Minibinder variants against a Lactococcus DUF1642 protein

The target is a DUF1642 domain-containing protein from Lactococcus.

Target sequence: MKKFEEEFNYLIELSGKVLTGQIEAEKFETHRAIFLNEYGKKQHPEIPEVPQFVADWLDKKPLYTINSFIPVEIIGWSKKQTGYADLGMNINHLLKLKVNGYTVAKEKRFYLKNKLTGDCLARCLSRASSGLYVEVTEKWLTRKEQTSYQLSFTQQEIDSMETGSYEQIEVEE

Starting binder sequence: SMERVRIFALNAGEDITRVAIEMGKIPEIVYRILDESKSKVRNAQSAEEIAMAYFDFYEKVMN

Every structure here is computed, and every verdict on binding is a prediction drawn from a modeled interface rather than a measurement.

The first variant is F55V. Binder F55, on helix 3, lies against target F8, L11, R32, F35 and L36. Note re F55V: it sharply weakens predicted affinity for the target. The model can no longer place the binder reliably, probably because valine is too short to fill this largely hydrophobic patch. The starting design remains the incumbent.

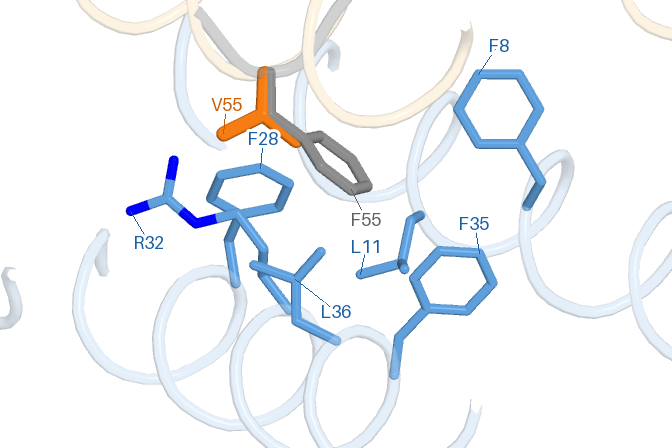
F55V, with the old side chain in gray, the new one in orange, and target F8, L11, F28, R32, F35 and L36 in blue. Each close-up shows one of several predicted models, with close polar atoms joined by dashes; the text goes by what most predictions agree on, which may be fewer bonds.

F8R replaces a ring on binder helix 1 that touches target E5, F8 and N9. F8R on the target: a predicted improvement. The arginine hydrogen-bonds to target N9 and rests against N9 and I12. A long, flexible chain that reaches I12 may suit this partly polar surface better than a rigid ring. The incumbent now carries F8R.

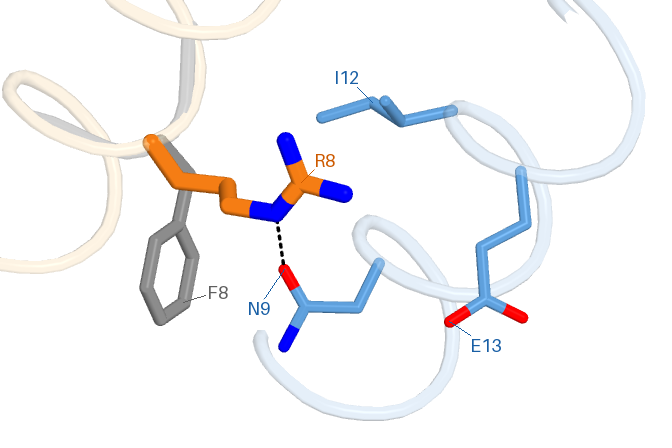
F8R beside target N9, I12 and E13.

E48F changes a helix 3 glutamate that contacts target F4 and Q43. What happens to predicted binding with E48F is that it drops steeply. No dependable pose emerges, which suggests that the ring is hard to accommodate as this incumbent sits. E48 stays.

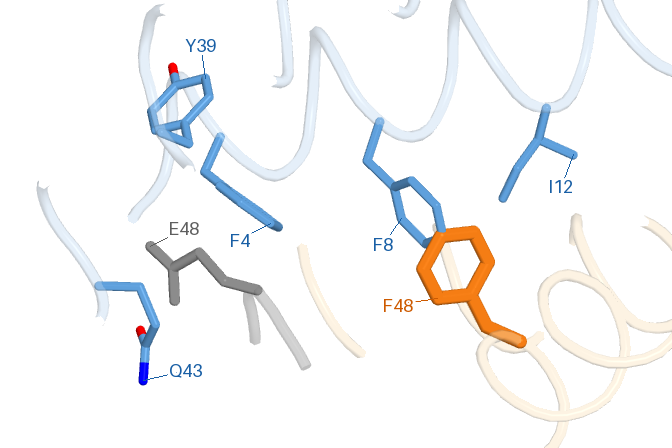
E48F with target F4, F8, I12, Y39 and Q43.

N43F alters a helix 2 asparagine that only grazes target K96. Variant N43F, scored against the target: a large loss in predicted affinity. The binder has no convincing placement, which so faint an original contact does not explain. The replacement is dropped.

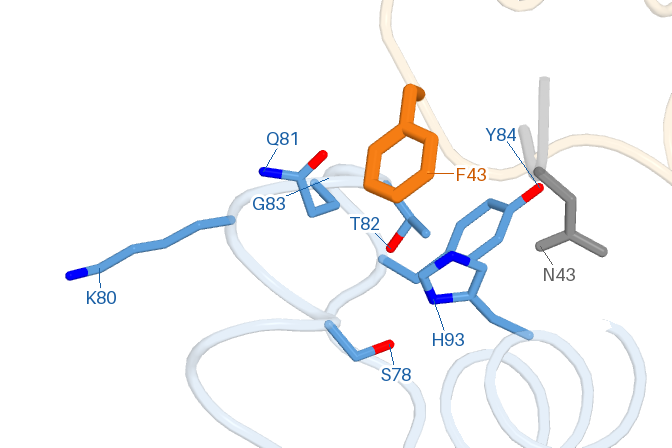
N43F near target K80, Q81, T82, Y84 and H93.

R4E reverses the charge of a helix 1 arginine that forms a salt bridge with target E5. Note re R4E: it leaves predicted affinity about as is. The glutamate sits near the like charge of target E5, and binder E48 loses touch with target Q43. The bridge seems to contribute little, perhaps because water screens it. The incumbent keeps R4.

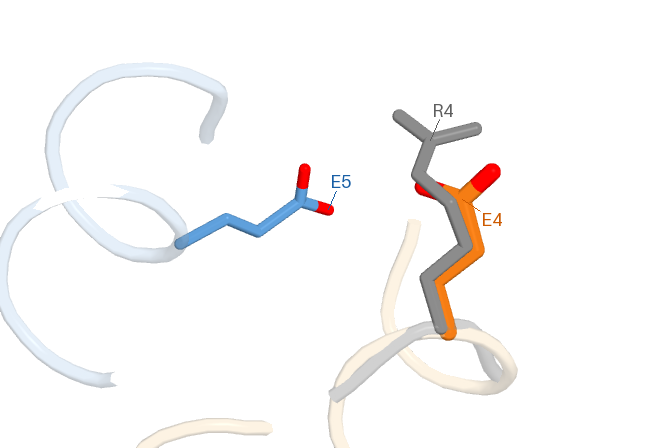
R4E beside target E5.

E48I puts a branched hydrophobic residue in place of the glutamate touching target F4 and Q43. E48I on the target: a severe predicted impairment. The model settles on no reliable complex. In this incumbent's pose, a flexible polar residue may be easier to fit beside target Q43. The variant is set aside.

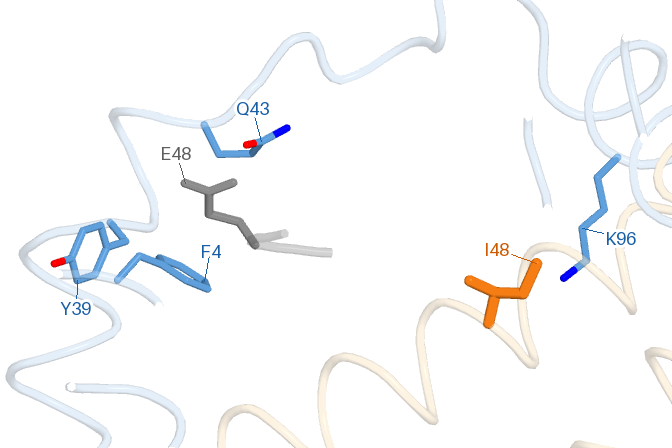
E48I with target F4, Y39, Q43 and K96.

K38Y replaces a helix 2 lysine that has no lasting contact with the target. With K38Y, predicted binding goes far down. The tyrosine finds no regular partner either, although the binder's pose moves. Direct contacts do not account for the loss, and K38 stays.

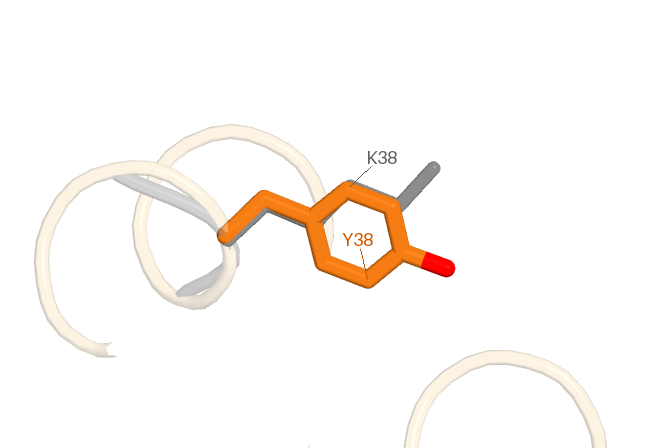
K38Y, with no target residue near enough to draw.

I16F enlarges a helix 1 residue that leans on target L19. Variant I16F, scored against the target: a gain in predicted affinity. The ring covers target S15, G16 and L19. Glycine has no side chain, so G16 probably leaves a shallow hollow that phenylalanine fits. The binder also repositions, giving up the contact of its E48 with target Q43 and the hydrogen bond from its Y58 to the backbone of target S15. The incumbent becomes F8R+I16F.

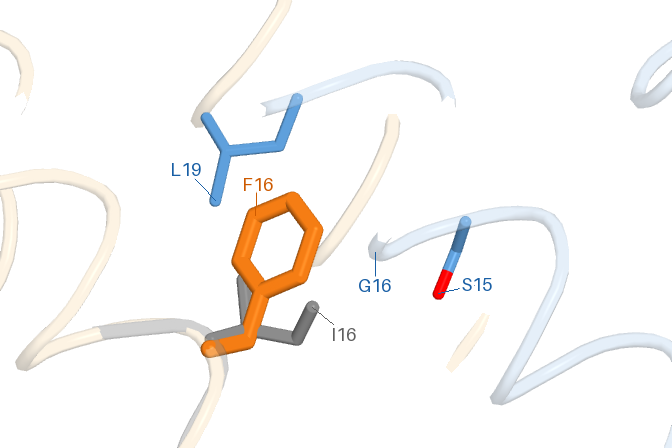
I16F beside target S15, G16 and L19.

K40V removes another helix 2 lysine without a consistent target partner. Note re K40V: expected affinity is essentially unchanged. The valine is equally unengaged, which likely explains the indifference. It is not carried forward.

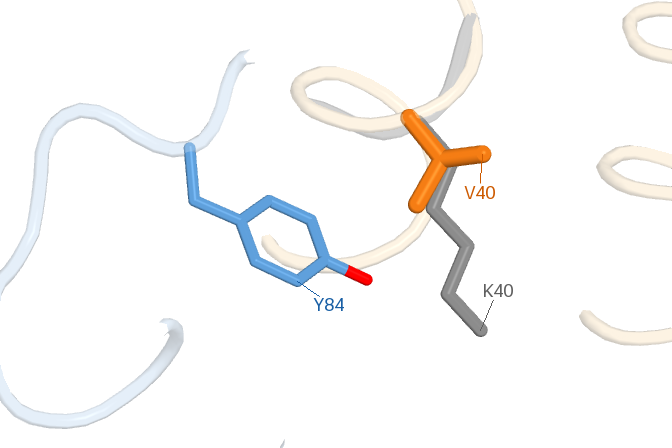
K40V with target Y84.

Y54L replaces a helix 3 tyrosine that rests on target F8 and I12 and hydrogen-bonds to target S15. Y54L on the target: a major predicted impairment. Leucine keeps both hydrophobic contacts but cannot make the hydrogen bond, and the pose changes. Binder R8 now meets target F8, binder Y58 meets target I12, and binder D56 forms a salt bridge with target R32. Meanwhile, target E5 loses its hydrogen bond to the backbone of binder S1 and its contact with binder V5, and binder R8 no longer packs against target N9. The tyrosine's ring and hydroxyl may together hold the binder in register. Y54 stays.

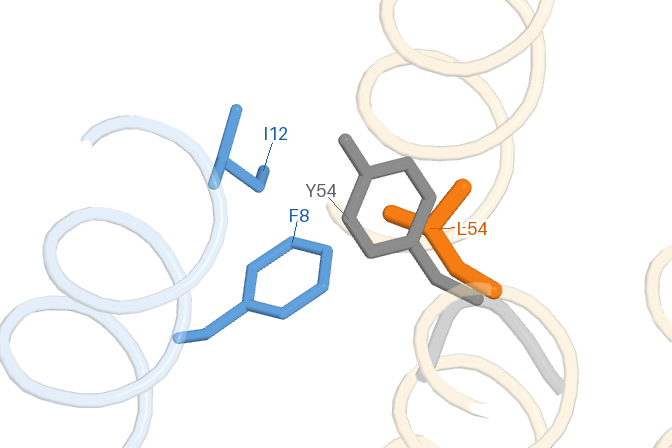
Y54L beside target F8 and I12.

F16V shrinks the binder residue that spans target S15, G16 and L19. What happens to modeled binding with F16V is that it goes down. Valine reaches only L19. Binder M23 picks up target L19 and T20, and binder Y58 regains its hydrogen bond to the target S15 backbone, while binder A20 parts from L19. These gains apparently do not make up for uncovering target G16, and the incumbent keeps F16.

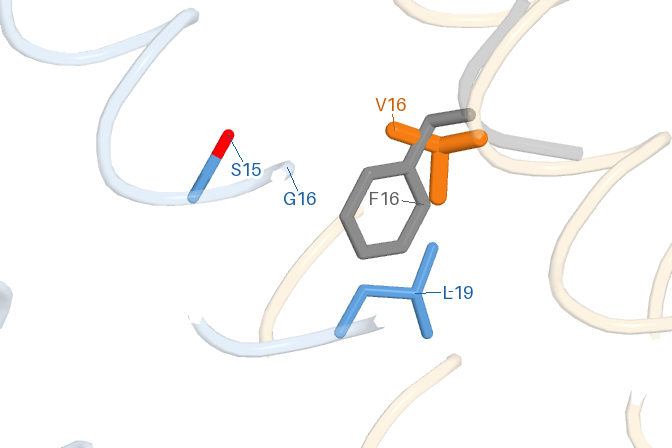
F16V beside target S15, G16 and L19.

I33R puts a charge on helix 2, where the isoleucine just brushes target Q81. Variant I33R, scored against the target: no real change in predicted affinity. The binder shifts, and the arginine makes no persistent contact. The position seems peripheral, and I33 stays.

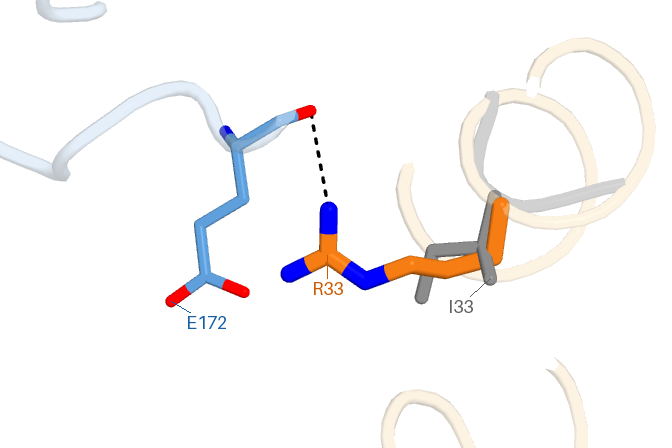
I33R with target E172.

R8M replaces the arginine that hydrogen-bonds to target N9 and lies along N9 and I12. Note re R8M: it leaves predicted affinity about where it is. Methionine touches target E5, N9 and I12 without the hydrogen bond. This suggests that flexible packing out to I12 matters more here than charge. The incumbent retains R8.

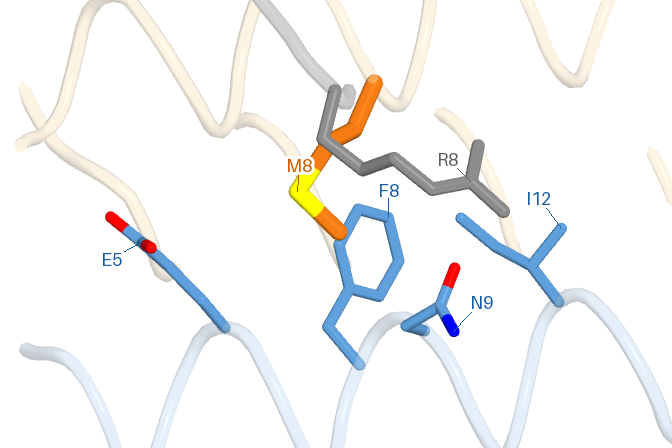
R8M beside target E5, F8, N9 and I12.

V61K changes a helix 3 valine in marginal contact with target T82. V61K on the target: a large predicted impairment. The lysine has no stable target partner, and binder M23 gains a contact with target T20. Neither observation explains the loss, though a charge here might disturb the binder's own packing. V61 stays.

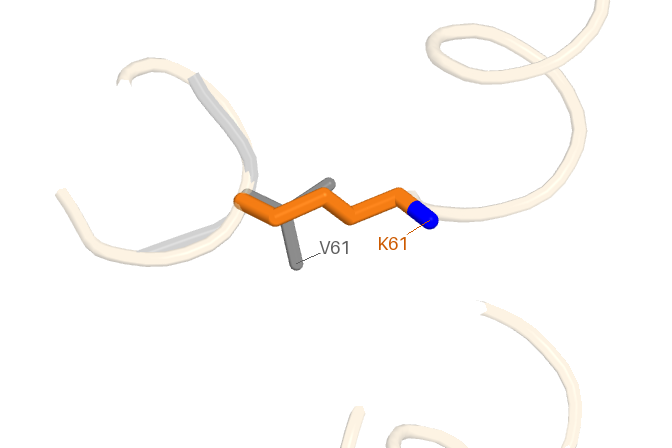
V61K, with no target residue within drawing range.

I29N puts a polar residue on helix 2, where the isoleucine touches target K80 and G83. With I29N, predicted binding stays roughly put. The asparagine holds neither contact, so both appear dispensable. The incumbent is unchanged.

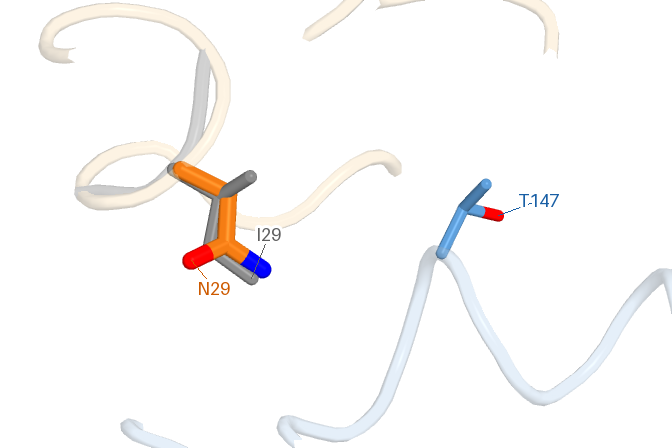
I29N with target T147.

E48F is now made on F8R+I16F, where the glutamate contacts target F4 and Y39. Variant E48F, scored against the target: a gain in predicted affinity. The pose adjusts, and the ring nestles among target F4, L36, Y39, G40 and Q43, a mostly nonpolar setting that suits an aromatic residue. The earlier E48F variant differs only in lacking I16F, so the repositioning that accompanies F16 plausibly lets the ring enter this site. The incumbent becomes F8R+I16F+E48F.

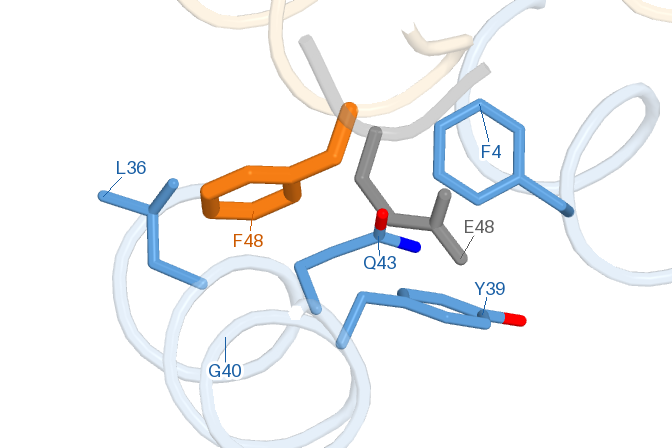
E48F with target F4, L36, Y39, G40 and Q43.

E59D shortens a helix 3 glutamate that lies against target R32 and forms a salt bridge with it, close to the like charge of target E29. Note re E59D: computed affinity stays much as is. Aspartate keeps the bridge but loses both the packing and the proximity to E29, effects that may cancel. E59 stays.

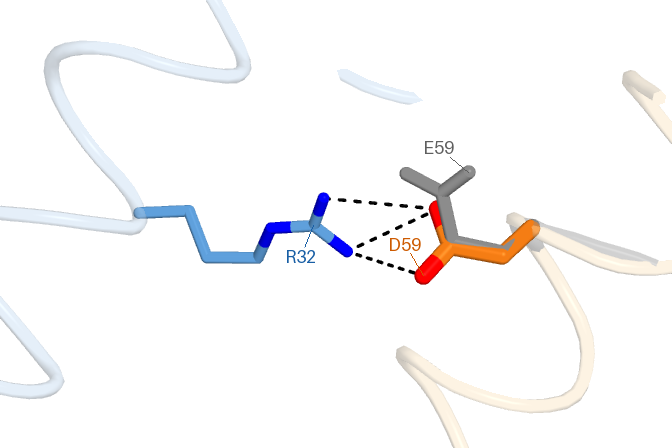
E59D beside target R32.

F16W enlarges the ring lying over target S15, G16 and L19. F16W on the target: a severe predicted impairment. The model yields no trustworthy arrangement of the two chains. Tryptophan is probably too bulky for the hollow at target G16, and F16 stays.

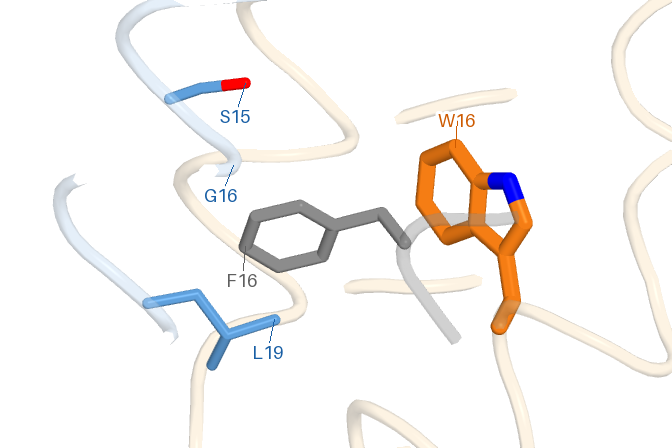
F16W with target S15, G16 and L19.

Y54E puts an acid in place of the tyrosine that contacts target F8 and I12 and hydrogen-bonds to target S15. What happens to predicted binding with Y54E is that it falls sharply. The binder cannot be placed with confidence. The likely cost is losing the tyrosine's ring and hydroxyl while bringing a charge against hydrophobic residues. The incumbent stands.

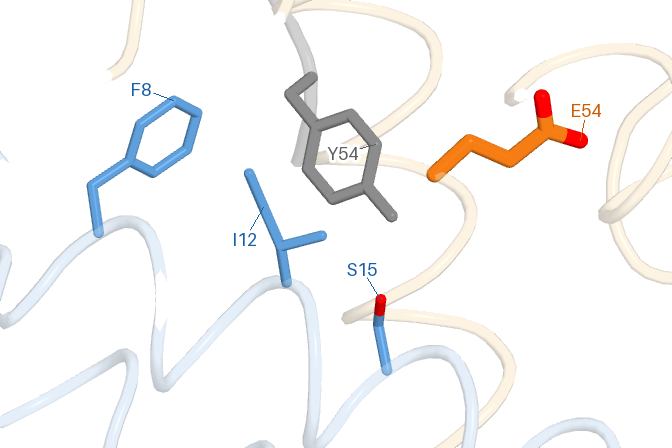
Y54E with target F8, I12 and S15.

The best design of the series is F8R+I16F+E48F, which ranks far above the start in predicted binding and has a confidently modeled interface.

Final binder sequence: SMERVRIRALNAGEDFTRVAIEMGKIPEIVYRILDESKSKVRNAQSAFEIAMAYFDFYEKVMN

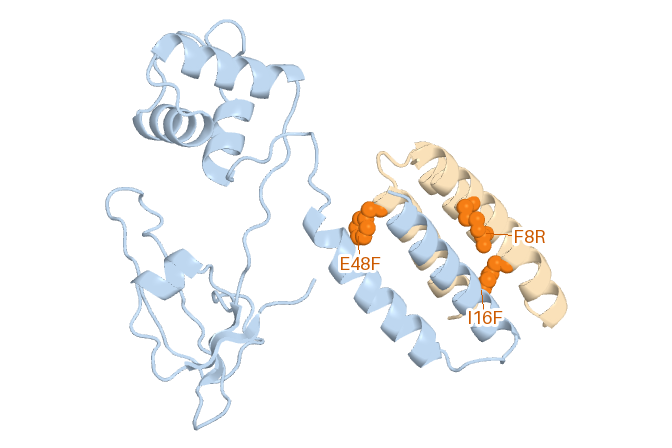
The final complex, with the target in pale blue, the binder in pale orange and the side chains of F8R+I16F+E48F as orange spheres.

The predictions favor a binder that lays helices 1 and 3 across the target's N-terminal helices and anchors them with aromatic residues. On helix 3, they favor phenylalanine at 55 for the patch around target F8, L11, F35 and L36, and tyrosine at 54 to cover target F8 and I12 while hydrogen-bonding to S15. Phenylalanine at 48, beside target F4 and Y39, is favored only with binder F16 present. On helix 1, position 16 does best with phenylalanine over target G16, ahead of the smaller isoleucine and valine and the larger tryptophan. Position 8 suits a long, flexible chain, arginine or methionine, reaching target N9 and I12.

Reversing the charge at binder position 4 or shortening the acid at 59 makes little predicted difference, as do the replacements tried at 29, 33 and 40. The predictions argue against removing the rings at 54 and 55, overfilling 16, and assuming that positions with little target contact are free to change, since K38Y, N43F and V61K each carry a heavy predicted cost.